# Design review of a nanobody against an actinomycete MaoC/PaaZ domain protein

The nanobody covered a patch of β-strands and flanking loops on its target, a MaoC/PaaZ C-terminal domain-containing protein from Actinomycetes. All structures and outcomes were computed rather than measured, with each effect drawn from a comparison of predicted interfaces.

Target sequence: MRSGELHPLGPVAMTESEIRAFAEQWDPLPIHVGDGGPFGGVIASGLHTFAVFQRLAVDAAYSSWAVVAGRAIREMVLPRPVFPGDVLTGWVRINRAAPPRNGMVQLEVEGRLANQHNEPVLTLLIASYVQTRAAFDHSVE

Starting nanobody: QVQLVESGGGLVQAGGSLRLSCAASGSISSKYAAGWYRQAPGKQRELVAAINNADIIYYADSVKGRFTLSRDNAKNTVYLQMNSLKPEDTAVYYCNVIDNEEYWGQGTQVTVSS

Numbering runs sequentially along each chain rather than following an antibody scheme. At the start, the binder's CDR loops lay against target E5, L6, P8, P11 and V87, while framework residues Q44, R45, L47 and W104 met the target loop from Q116 to E119. Every swap was made in the binder, on the template, meaning the best design so far.

## Trial 1: I98L

I98, in CDR3, rested against target L6 and P8. Carrying I98L, the binder formed a weaker predicted interaction than the template did. Leucine kept both contacts and reached target W91, but binder N100 lost its contact with target E5 and its backbone hydrogen bond to L6. Moving the side-chain branch outward may have unsettled the loop.

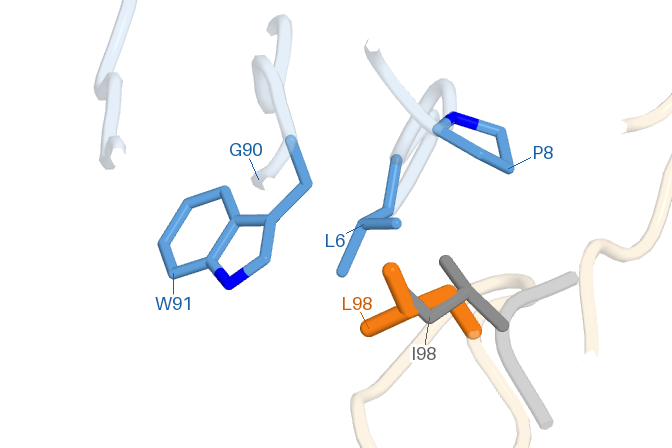
I98L, with the old side chain in gray, the new one in orange, and target L6, P8, G90 and W91 in blue. Throughout, dashed lines are the polar contacts of just the one model drawn; some don't hold up in repeat predictions, and the text doesn't count them.

## Trial 2: Y58K

Y58, in CDR2, covered target P11 and V87. For Y58K, predicted binding was lower. Lysine held P11 but lost V87, and a flexible, charged chain probably suited this nonpolar pair less than a ring did.

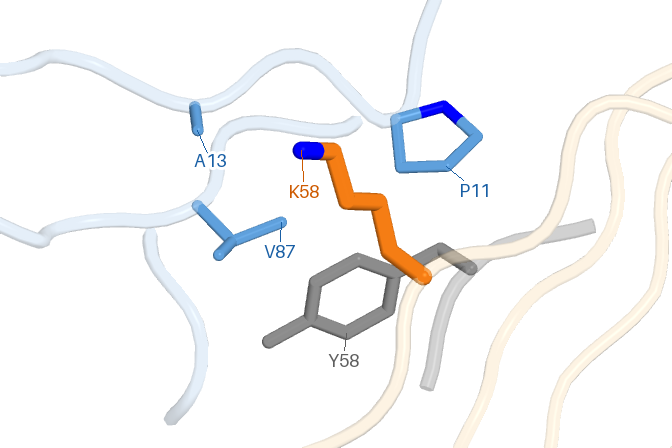
Y58K beside target P11, A13 and V87.

## Trial 3: A54N

A54, in CDR2, had no lasting contact with the target. The computed verdict on A54N was beneficial, and the swap entered the template. Asparagine had no lasting contact either, so the contacts did not explain the gain.

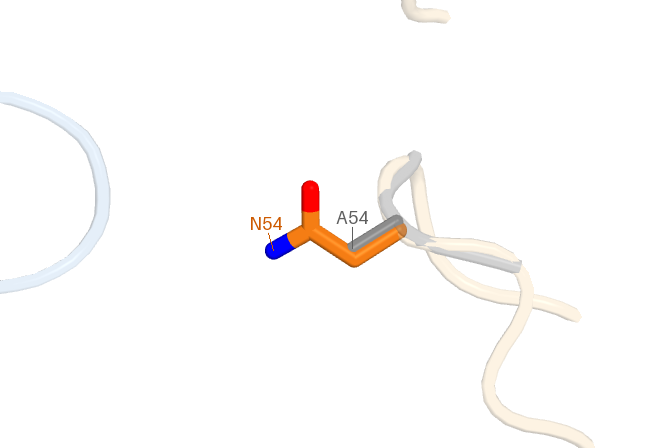
A54N, with no target residue close enough to draw.

## Trial 4: Y58K and D99T

Y58 lay on target P11 and V87, while D99, in CDR3, grazed target L6 and H7. The Y58K and D99T variant's predicted affinity was lower than the template's. This time lysine kept both partners, threonine brushed L6, and binder A50 gained contact with P11. Lysine was a plausible cause, given its result alone, but threonine's share could not be separated.

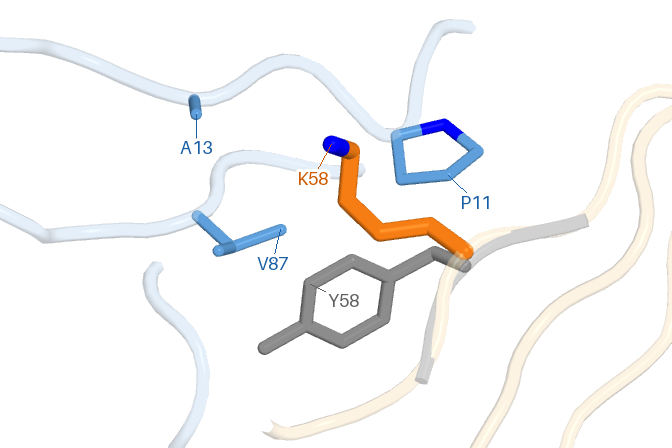
Y58K with target P11, A13 and V87.

## Trial 5: A50F and Y58L

In CDR2, A50 only skimmed target P11, which Y58 covered along with V87. Carrying A50F and Y58L, the binder matched the template in predicted strength, and neither swap was kept. Leucine retained both contacts, phenylalanine met target P11 and T89, and binder N52 gained contact with P11 and a hydrogen bond to the target's G10 backbone. These additions may have offset the loss of the tyrosine ring.

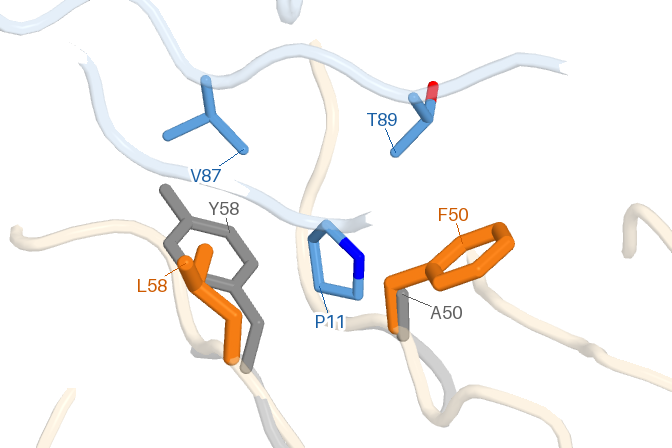
A50F and Y58L near target P11, V87 and T89.

## Trial 6: D99S

D99 made only glancing contact with target L6 and H7. For D99S, modelled binding was higher, and the swap was carried forward. The serine's backbone formed a hydrogen bond with that of L6. A small, uncharged side chain plausibly let the two main chains draw closer.

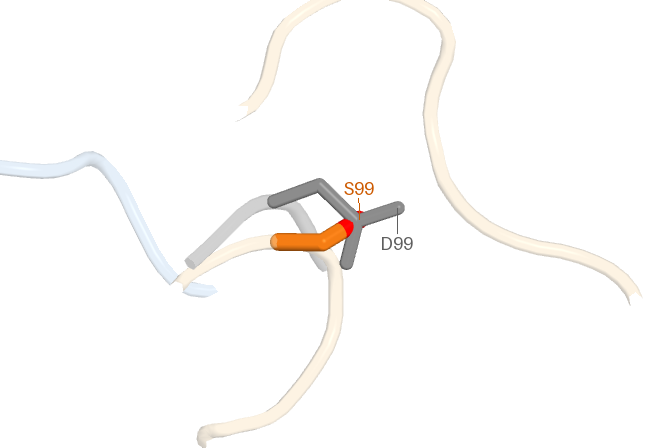
D99S, with no target residue near enough to show.

## Trial 7: I98V

In the current template, I98 touched target L6, P8 and W91. I98V was predicted to be inconsequential, so isoleucine stayed. Valine lost W91, while binder N53 settled against P8. Valine shares the β-branch that leucine lacks, which suggested that shape near the backbone mattered more than reaching W91.

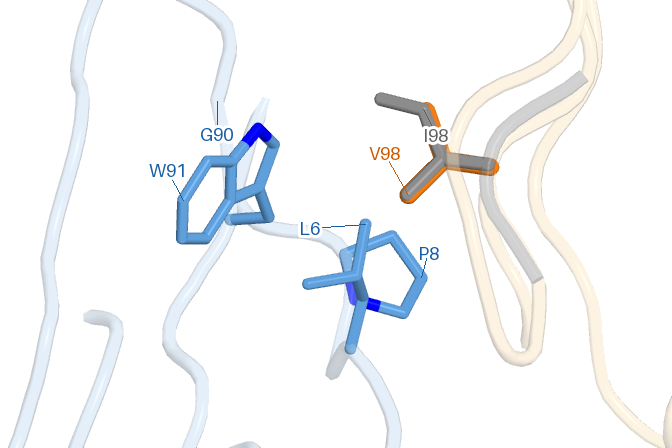
I98V among target L6, P8, G90 and W91.

## Trial 8: N53F

N53, in CDR2, lightly touched target P8. The N53F variant's expected affinity seemed about the same as the template's, and it was set aside. Phenylalanine rested on target A60 instead, a contact perhaps too peripheral to help.

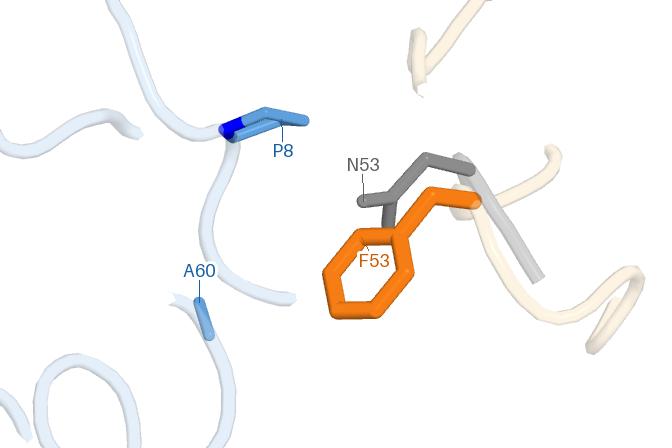
N53F with target P8 and A60.

## Trial 9: S29P and Y58W

S29, in CDR1, had no persistent target contact, whereas Y58 sat on target P11 and V87. With S29P and Y58W, the modelled interaction was about as strong as that of the template, which was retained. Proline stayed clear of the target, tryptophan covered the same pair, and binder A50 gained contact with P11. Another aromatic ring appeared acceptable here, although it was not tried alone.

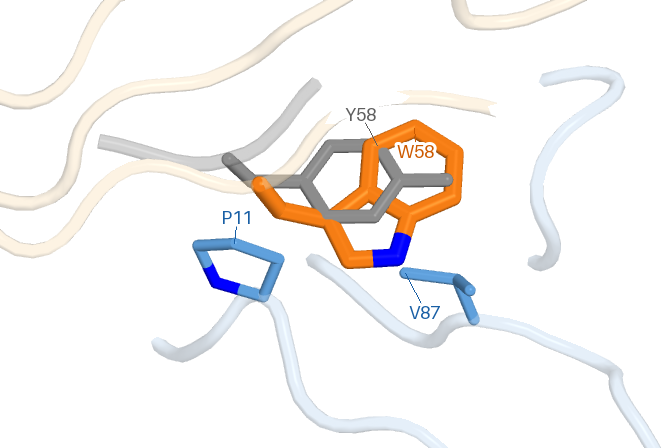
Y58W over target P11 and V87.

## Trial 10: Y58V

The Y58 ring spanned target P11 and V87. For Y58V, computed binding fell below the template's. Valine touched only P11, suggesting that a nonpolar side chain also needed enough reach to cover this patch.

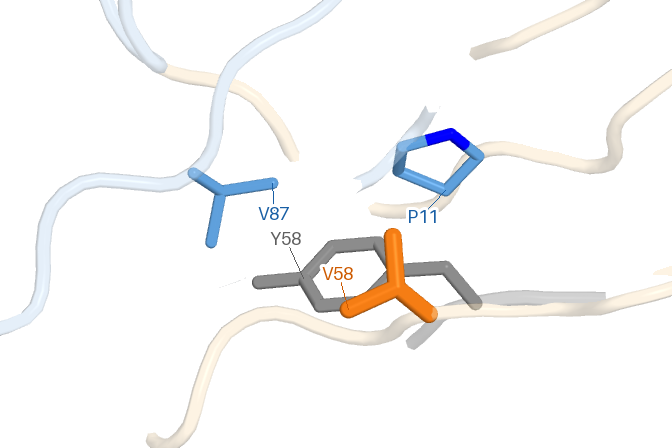
Y58V beside target P11 and V87.

## Trial 11: S99L

S99 shared a backbone hydrogen bond with target L6. The prediction for S99L was detrimental. Leucine merely grazed L6, and both position 99 and binder N100 lost their backbone bonds to it. The added bulk probably pushed this stretch of CDR3 out of alignment.

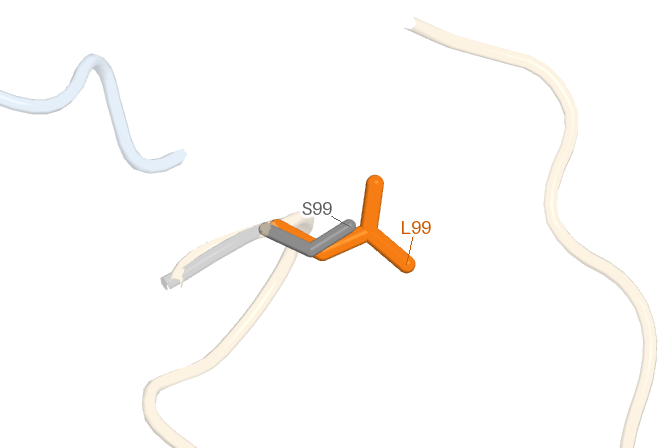
S99L, with no target residue within drawing range.

## Trial 12: Y32L and Y58R

Y32, in CDR1, brushed target P8, and Y58 lay across target P11 and V87. The Y32L and Y58R variant's predicted affinity was far lower than the template's. Leucine had no lasting target contact, arginine kept both partners, and binder framework residue Y37 lost contact with target N118. Charge on the nonpolar patch may have hurt, as may the loss of the CDR1 ring, but neither swap was isolated.

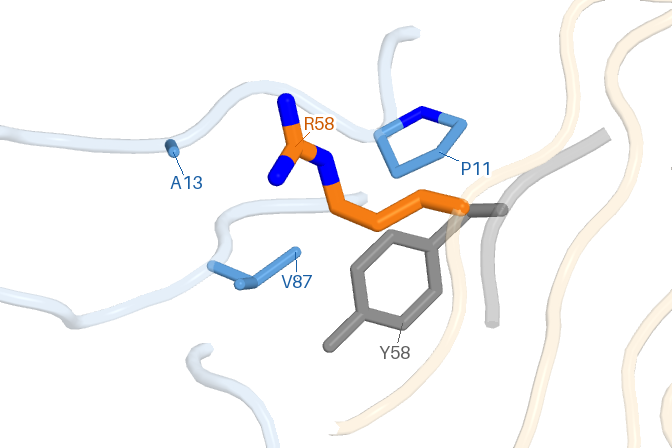
Y58R near target P11, A13 and V87.

## Trial 13: S29T

S29 did not consistently touch the target. Carrying S29T, the binder roughly equalled the template in predicted binding, and serine stayed. Threonine just reached target E5, apparently too lightly to matter.

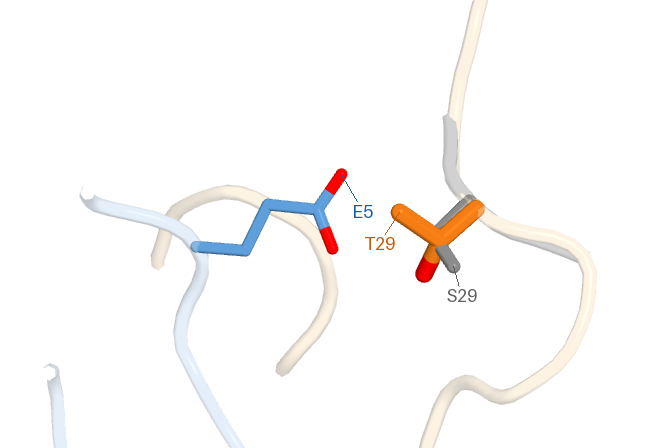
S29T near target E5.

## Trial 14: N100S and E101L

In CDR3, N100 made a backbone hydrogen bond to target L6, and E101 formed a salt bridge with target R93. For N100S with E101L, expected binding was lower. Both bonds disappeared, leaving serine skimming target G4, E5 and L6, and leucine brushing L6 and R93. Leucine cannot pair with a charge, but either loss could have contributed.

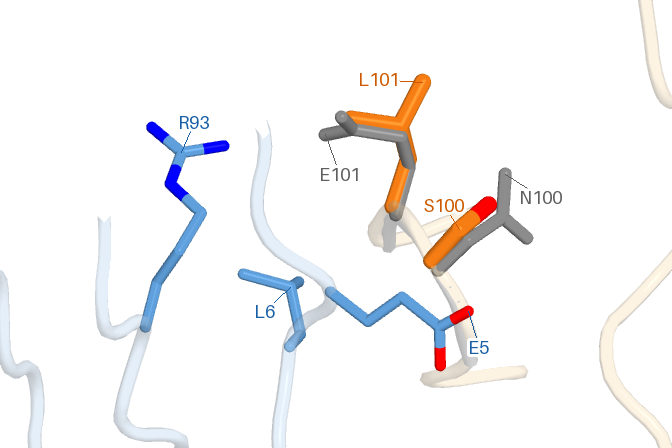
N100S and E101L with target E5, L6 and R93.

## Trial 15: A33L and N53T

A33, in CDR1, sat against target P8, which N53 only grazed. The computed verdict on A33L with N53T was beneficial, and both entered the template. Leucine kept P8 and extended to target T89, threonine still only grazed P8, and binder A50 gained contact with target P11. Fuller nonpolar coverage was a likely reason, though neither swap could be credited alone.

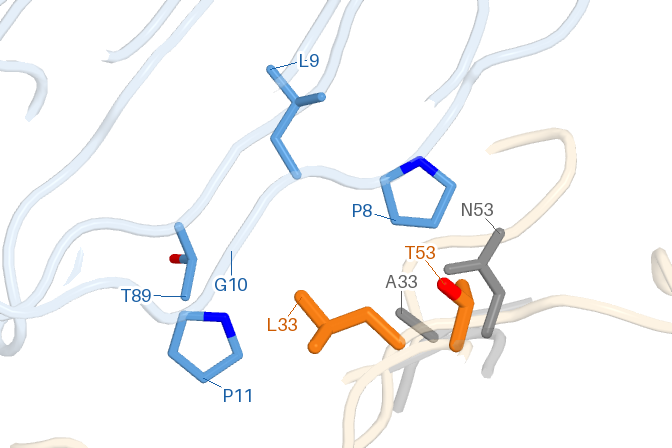
A33L and N53T with target P8, L9, G10, P11 and T89.

## The best design and what the target favored

The best design carried A33L, N53T, A54N and D99S. It was predicted to bind far better than the starting nanobody, and its interface was modelled with confidence.

Final nanobody: QVQLVESGGGLVQAGGSLRLSCAASGSISSKYLAGWYRQAPGKQRELVAAINTNDIIYYADSVKGRFTLSRDNAKNTVYLQMNSLKPEDTAVYYCNVISNEEYWGQGTQVTVSS

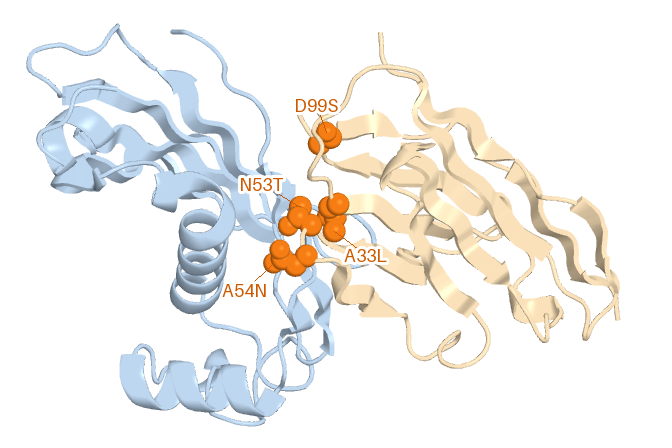
The final complex, with the target in pale blue, the binder in pale orange and the changed side chains as orange spheres.

The predictions favored a CDR3 whose backbone could pair with target L6, supported by a β-branched residue at binder position 98 and a small, neutral serine at 99. In the final model, the binder's acidic E101 and E102 paired with target R93 and R112, while its unchanged framework held the target loop from Q116 to E119.

Over target P11 and V87, the predictions favored a broad, uncharged side chain at 58, with tyrosine sufficient. They also favored leucine at 33, against target P8 and T89, together with threonine at 53, and asparagine at 54 for no evident reason. They disfavored positive charge or a short valine at 58, leucine at 98 or 99, and swaps that gave up the bonds made by N100 and E101.